User: The target is a DUF1120 domain-containing protein from Pseudomonas.

Target sequence: MKKTIRIAALAAMLLPVSAMAESVDLNVIGTIIPTACIPAFAGGGTVDLRKISAATLNQTTQTILAGRDVSLTINCDAVAQVEVSVRDNREATKLPGISDGTGQTDPALFFGLGDINGTRIGGFALRHGTPETDGTGRALLTRASFLSPWQVPTSTLVRNAPDLYSWGISAATGPIGARHHAFPMHLLPIIGPSNALPIANEIPLDGSVTFDIFYI

Starting nanobody: QVQLVESGGGLVQAGGSLRLSCAASGRTLSDLVVGWYRQAPGKQRELVAAILPSGYIDYGDFVKGRFTISRGNAKNTVYLQMNSLSVEDTAVYYCAATDRNPGSRRWLLPEGYDYWGQGTQVTVSS

Predicted complex (target, then binder):
């Protein structure tokens, strides 16, 4: 009977095992990434001063408005030393001669608030608070460039780029490493004399700064 | 894939000005760290200026306010305006670019750049 030929055909189907899969690859893949830190502002990075009545502005001198607290947080996936620089995106709109009310008038201590048809509205300052690393208060440190030594700030106000800020125990020991960094500041808005402003119409305020973060 | 082409070099008298251009193909320069480097004969390449994607700008100490780096948004071009040139500024000027994380500060060194132009000669006579 031809059933014996079918058994031989099944036996032939059992023979291919030796030609197949005598080796197999194991692939090991992945990506090593650098340490990363994520900066953010509590409250989302917008300070809305809302409606300011022109009647509350001084006519012949500047008006310092009520300030606002802001805090930069920098959260790292490992212990890192960081430094920050603050760039004025509205520098051309900074009103000359504004002051924080304590006699500080150096233009590098102020940021622009926009203009109306070339009329500069005023500026703002950032008064620095006490930095923290992992919940511990630290000394604020500053330097003029990436190659300069660290120093204690000589002003209570944050300076424009290229000046850099970090925090640690002392200027001598330099910036401290941490996973969690906080840099609290107080934003101080300053409006120029209202007799020099086109107050018959609405005047939008338009300040903008960028915090650039660098790893040490 | 990225090609950088410098232009605007040449001969200029001391006290004069030149504007160098770095045009790119293959990538958008505003997404990259872009640096200008220079190399005088017998010297190492040194940073002249860098512009980061954020707009942060750094200059070499020798620039002393004489040079300005900028972007031409519509032309995919980075410029180096050089004023008050002196004989010490004579060098080949290179455009360089990288997409590495600018926070790492690797862009302060030539080794931190992945793409380089061929260079343009600047010669200051006096």
């Amino acid at each position: 009977m031809k059933k014996t030929i079918r058994i031989a055909a099944l036996a032939a189907m059992l023979l291919p095992v030796s030609a197949m899969a005598e080796s197999v690859d194991l692939n090991v893949i992945g990506t090593i990434i650098p340490t990363a830190c994520i900066p953010a502002f509590a409250g989302g990075g917008t300070v809305d001063l809302r409606k300011i009545s022109a009647a509350t502005l001084n006519q012949t001198t500047q008006t310092i408005l009520a300030g606002r607290d802001v805090s930069l947080t920098i959260n790292c996936d490992a212990v890192a030393q960081v430094e920050v620089s603050v760039r004025d995106n509205r520098e051309a709109t900074k009103l000359p001669g504004i002051s924080d009310g304590t006699g500080q008038t150096d233009p590098a201590l102020f940021f622009g608030l926009g203009d109306i048809n070339g009329t500069r509205i005023g500026g703002f300052a950032l008064r620095h608070g006490t930095p923290e690393t992992d919940g511990t208060g630290r000394a604020l440190l500053t330097r003029a460039s990436f190659l300069s030594p660290w120093q204690v700030p000589t002003s209570t106000l944050v300076r424009n780029a290229p000046d850099l800020y970090s925090w640690g125990i002392s200027a001598a020991t330099g910036p401290i490493g941490a996973r969690h960094h906080a840099f609290p500041m107080h934003l101080l808005p300053i409006i120029g004399p209202s007799n020099a402003l086109p107050i018959a119409n609405e005047i939008p305020l338009d300040g903008s700064v960028t915090f650039d973060i660098f790893y040490i | 894939q990225v090609q950088l082409v410098e232009s605007g070099g040449g001969l200029v008298q001391a006290g004069g000005s030149l504007r160098l251009s770095c045009a790119a193909s293959g990538r958008t320069l505003s997404d990259l760290v872009v640096g200008w480097y220079r190399q005088a004969p017998g010297k190492q390449r040194e940073l002249v200026a860098a512009i980061l994607p954020s707009g942060y700008i750094d200059y070499g100490d020798f620039v002393k306010g004489r040079f300005t780096i900028s972007r031409g948004n519509a032309k995919n071009t980075v410029y180096l305006q050089m004023n008050s040139l002196s004989v010490e500024d004579t060098a080949v000027y290179y455009c360089a670019a990288t997409d590495r994380n600018p926070g790492s500060r690797r862009w302060l060194l030539p080794e931190g750049y992945d793409y380089w132009g061929q260079g343009t000669q600047v010669t200051v006579s006096s």

All structures and binding effects here are computed rather than measured.

The first round is P102I. Pro102, in the nanobody's CDR3, only grazes target Phe214. What does isoleucine do there?

Reply: It is predicted to diminish binding sharply, so the starting design remains the current lead. The variant has no reliable pose from which to read contacts. Since proline touches so little, its value may lie in its ring, which restricts the backbone and could hold the loop in shape.

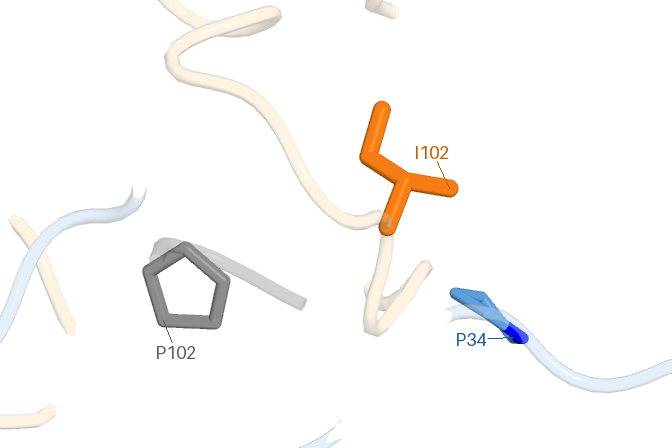
P102I is overlaid on the earlier design's pose, with the old side chain in gray, the new one in orange and target Pro34 in blue. These views use one predicted model apiece and draw its polar contacts as dashes; the discussion ignores those that don't recur across predictions.

User: Its neighbour Asn101 makes faint contact with target Tyr215. How does N101W fare?

Reply: It ranks far worse than the current lead and cannot be placed on the target with confidence. Tryptophan may be too bulky here, or the loop may depend on asparagine's small polar amide.

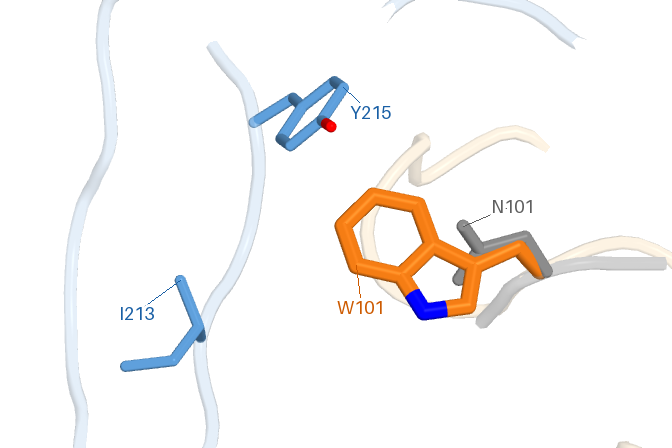
N101W is shown with target Ile213 and Tyr215.

User: What about N101P, at that same light contact with target Tyr215?

Reply: This swap is expected to reduce affinity, and no dependable pose emerges. Proline removes both the side-chain amide and the backbone NH, either of which might support the loop's shape.

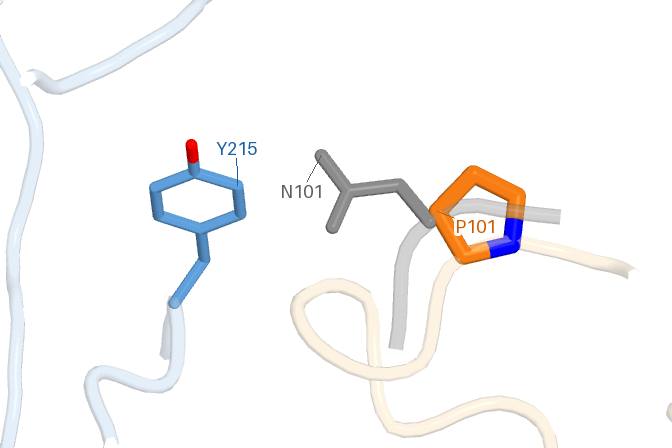
N101P appears beside target Tyr215.

User: Arg105 in CDR3 forms a salt bridge with target Glu83, lies against Phe146 and Phe214, and hydrogen bonds to the backbone of Tyr215. It also sits near the target's positively charged Arg143. What happens with R105E?

Reply: The swap is expected to hurt badly, and it leaves the pose uncertain. Glutamate might suit target Arg143, but it would face a like charge at Glu83 and cannot donate arginine's hydrogen bond. Those losses probably outweigh any relief of repulsion.

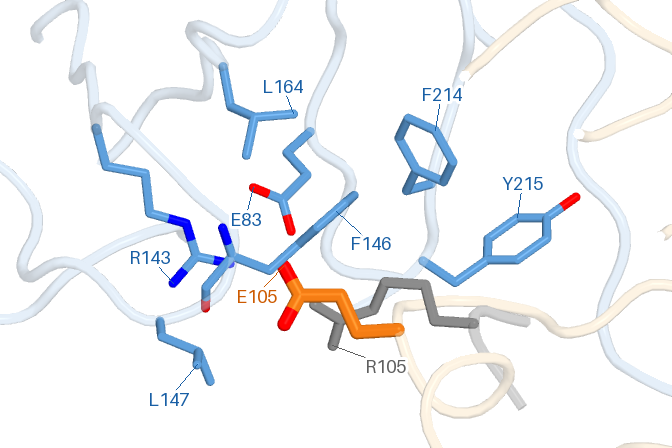
R105E is overlaid on the earlier pose, among target residues including Glu83, Arg143, Phe146, Phe214 and Tyr215.

User: Ser104 in CDR3 just brushes target Tyr215. What is the prediction for S104K?

Reply: It ranks worse than the current lead, which is still the starting design. No trustworthy pose is available, but a long, positive side chain may be unwelcome right beside the nanobody's own Arg105.

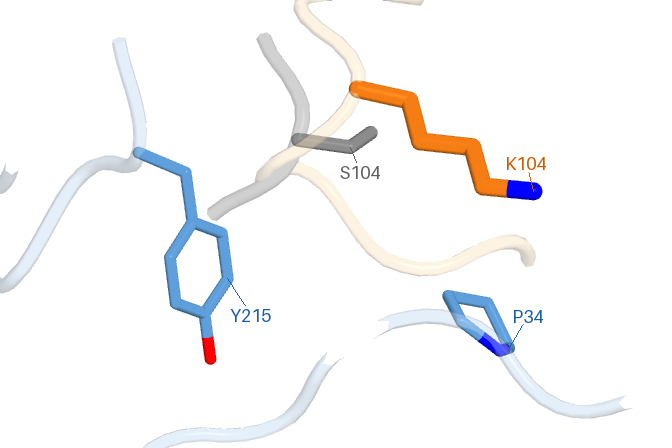
S104K is overlaid on the earlier pose, with target Pro34 and Tyr215.

User: In CDR2, Tyr56 rests against target Phe146, Asp212 and Phe214. How does Y56F compare?

Reply: The modelled interface improves, and this variant becomes the current lead. Phe56 keeps those contacts and adds one with target Ser85. The swap removes only a hydroxyl, so the ring probably does the useful work and settles more easily beside the target's phenylalanines without a polar group to accommodate.

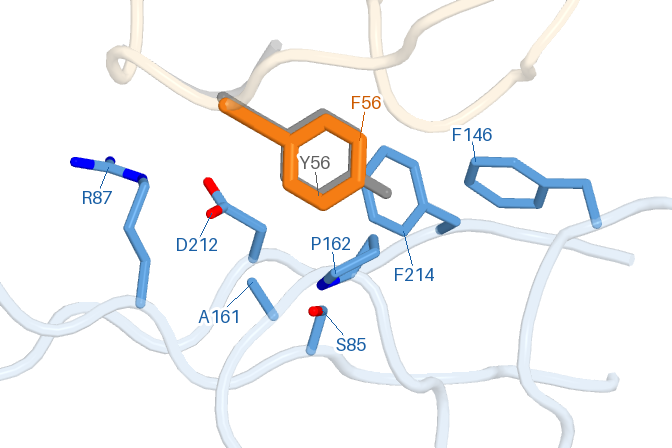
Y56F is shown among target Ser85, Arg87, Phe146, Ala161, Pro162, Asp212 and Phe214.

User: With Phe56 carried forward, the next round is P102F, replacing the CDR3 proline that skims target Phe214. What follows?

Reply: It is expected to reduce affinity greatly, and the nanobody has no well-defined placement. An aromatic ring substitutes no better than isoleucine's branched chain, which suggests that loop geometry matters more here than hydrophobic surface.

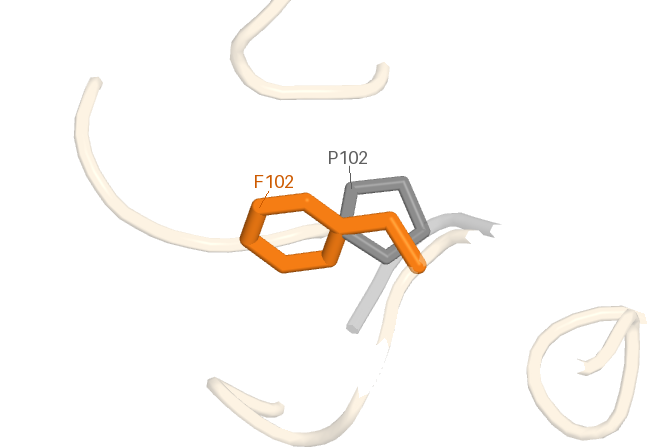
P102F is shown with no target residue near enough to be drawn.

User: Leu108, also in CDR3, leans on target Phe146. What does L108Y do?

Reply: It ranks far worse than the current lead. The pose is too uncertain to give contacts, but tyrosine is longer, flatter and more polar than leucine, and may not fit the space beside target Phe146.

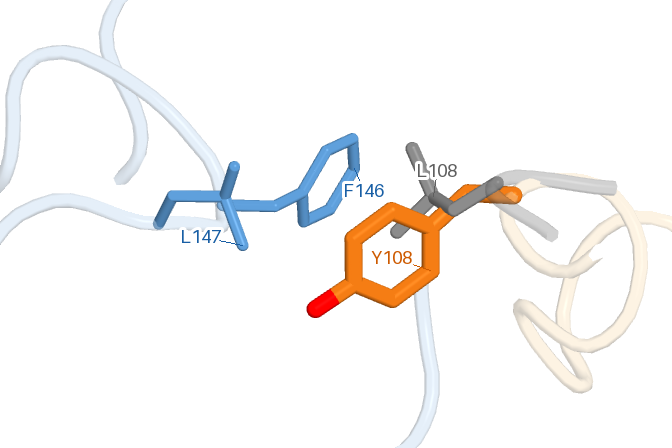
L108Y appears with target Phe146 and Leu147.

User: How about S104E, at the CDR3 serine that lightly touches target Tyr215?

Reply: Predicted binding is essentially unchanged, and the current lead keeps serine. Glu104 makes only glancing contact with target Pro34 and Tyr215. As glutamate is tolerated where lysine is not, charge seems a likelier objection to lysine than size alone.

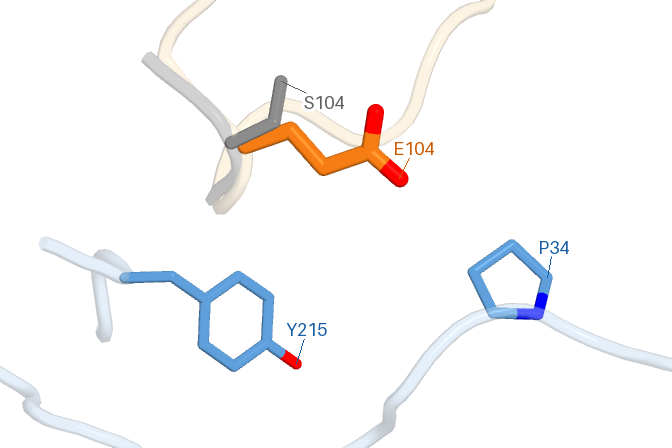
S104E is shown with target Pro34 and Tyr215.

User: P102A puts a small side chain in place of the proline at the edge of target Phe214. How does it rank?

Reply: It ranks worse, though the drop is smaller than with isoleucine or phenylalanine. Ala102 still grazes target Phe214, so the contacts do not explain the loss. A plausible reading is that losing proline's rigidity carries a cost and that extra bulk adds to it.

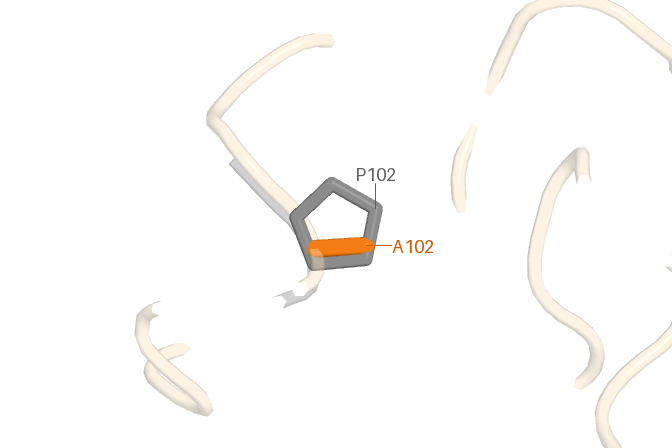
P102A is shown with no target residue within drawing range.

User: Arg27 in CDR1 has no consistent contact with the target. What comes of R27Y?

Reply: It is predicted to diminish binding, so arginine stays. Tyr27 finds no lasting contact either, although elsewhere the nanobody's Phe56 now meets target Arg87. These contacts do not account for the result, and an indirect effect on loop shape or overall charge is only a possibility.

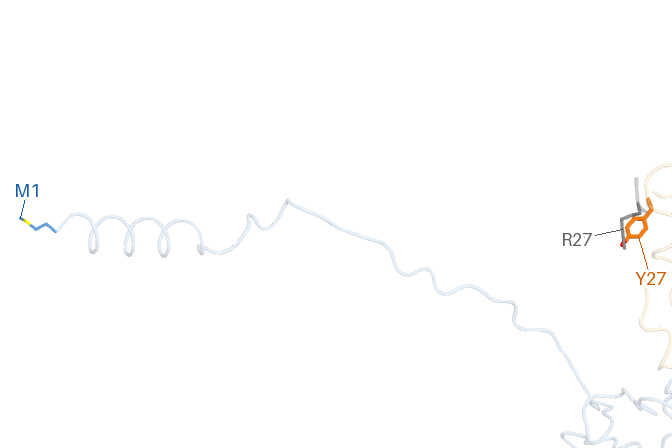
R27Y appears with target Met1.

User: The nanobody's Phe56 sits against target Ser85, Phe146, Asp212 and Phe214. What about F56R?

Reply: The modelled interface deteriorates, and the current lead keeps phenylalanine. Arg56 still lies against target Phe146, Asp212 and Phe214, and it hydrogen bonds to Ser85 and the backbone of Pro162. However, the nanobody's Trp107 loses its contact with target Phe214. The new hydrogen bonds apparently do not repay the disturbed aromatic packing and the cost of partly burying a charge.

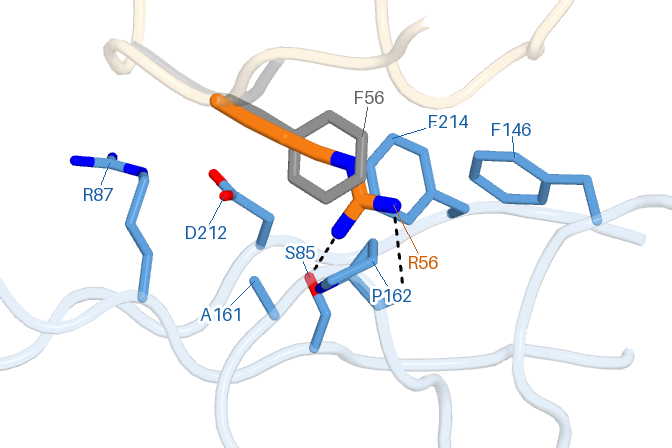
F56R is shown among target residues including Ser85, Phe146, Pro162, Asp212 and Phe214.

User: The next round is N101V, at the CDR3 asparagine that brushes target Tyr215. What is expected?

Reply: It is expected to hurt severely, and no reliable pose is found. Valine is close to asparagine in size, so bulk alone cannot explain this position. Tryptophan, proline and valine all lack the side-chain amide, which points to a role for asparagine's hydrogen bonding or backbone preferences in shaping CDR3.

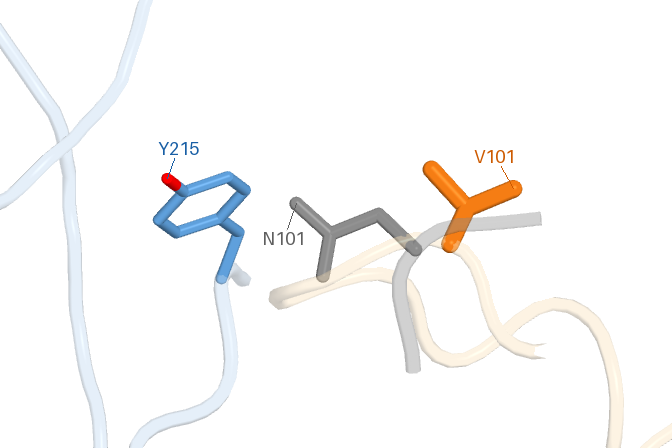
N101V appears beside target Tyr215.

User: Gly103 in CDR3 shares a backbone-to-backbone hydrogen bond with target Tyr215. What does G103A do?

Reply: It is expected to enhance affinity, and it joins Y56F in the current lead. Ala103 preserves the hydrogen bond and now also packs against target Tyr215. The added methyl probably fills a little space, and alanine's less flexible backbone may steady the loop as well.

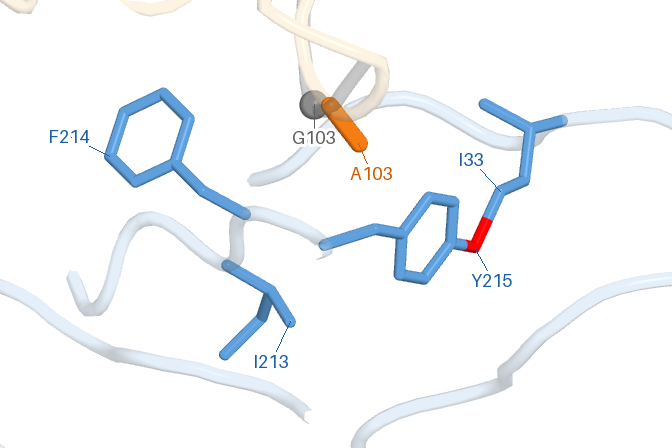
G103A is shown with target Ile33, Ile213, Phe214 and Tyr215.

User: Leu52 in CDR2 presses against target Phe214. How does L52I fare on this background?

Reply: It is predicted to boost binding and is carried into the current lead. Ile52 touches the same target residue, so the contacts alone do not reveal why. Moving the branch closer to the backbone may give a snugger fit against the ring.

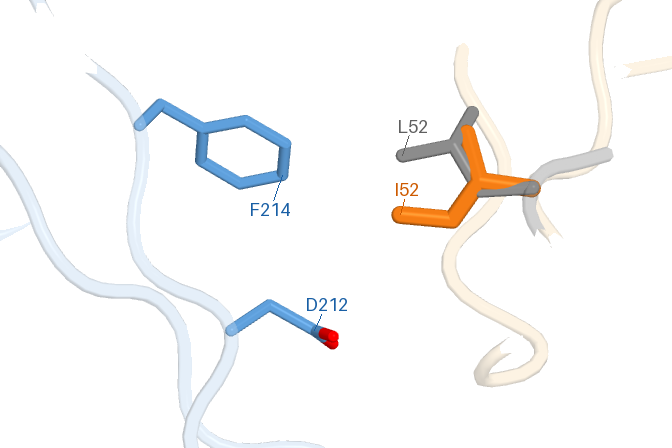
L52I appears with target Asp212 and Phe214.

User: And S104T, where the nanobody's serine has only marginal contact with target Tyr215?

Reply: It ranks about level with the current lead and is not adopted. Thr104 rests more fully on target Tyr215, while the nanobody's Arg105 loses a contact with target Ile216. The gain and the loss may cancel.

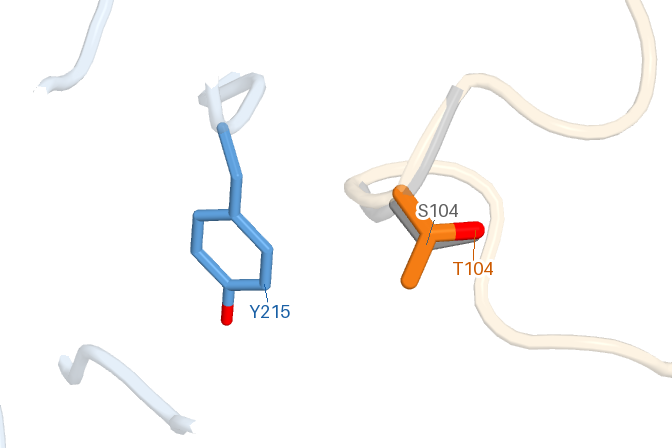
S104T is shown beside target Tyr215.

User: Which design ranks best overall?

Reply: The one carrying L52I/Y56F/G103A. It ranks far better than the start, and its interface is predicted with moderate confidence.

Its sequence is: QVQLVESGGGLVQAGGSLRLSCAASGRTLSDLVVGWYRQAPGKQRELVAAIIPSGFIDYGDFVKGRFTISRGNAKNTVYLQMNSLSVEDTAVYYCAATDRNPASRRWLLPEGYDYWGQGTQVTVSS

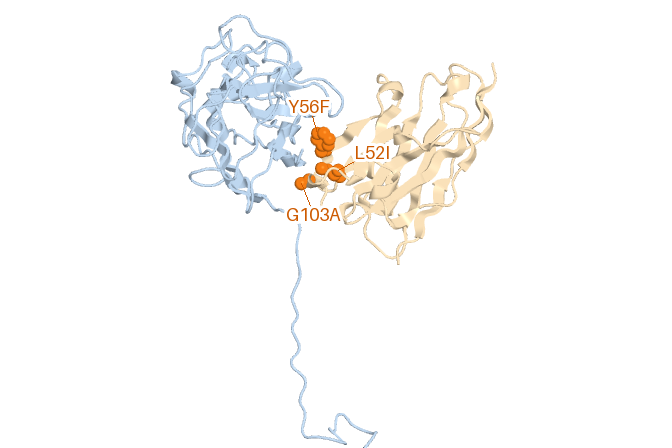
The whole final complex is shown with the target in pale blue, the nanobody in pale orange and the side chains changed by L52I/Y56F/G103A as orange spheres.

User: What does this target want from a binder?

Reply: The predictions favor a close hydrophobic fit around target Phe146 and Phe214. The nanobody's Phe56 and Trp107 contact both rings, Ile52 covers Phe214, and Leu108 and Asp58 lie against Phe146. Among the side chains tried, position 56 prefers a plain aromatic ring, 52 prefers isoleucine to leucine, and 108 prefers leucine to tyrosine.

Polar contacts surround that patch. The nanobody's Arg105 pairs with target Glu83 and hydrogen bonds to the Tyr215 backbone, while also lying along both target phenylalanines. Its Ser54, which no swap tests, hydrogen bonds to target Arg87 and Asp212. At nanobody position 103, alanine is favored over glycine, adding packing to the backbone hydrogen bond with target Tyr215.

The predictions also favor keeping the nanobody's Asn101 and Pro102, probably for loop shape, and Arg27 over tyrosine, so a residue with little target contact is not necessarily free to change. Position 104 is more tolerant, accepting serine, threonine or glutamate. The changes to avoid are lysine at 104, glutamate at 105, arginine at 56, tyrosine at 108, and bulky or branched hydrophobic side chains at 101 and 102.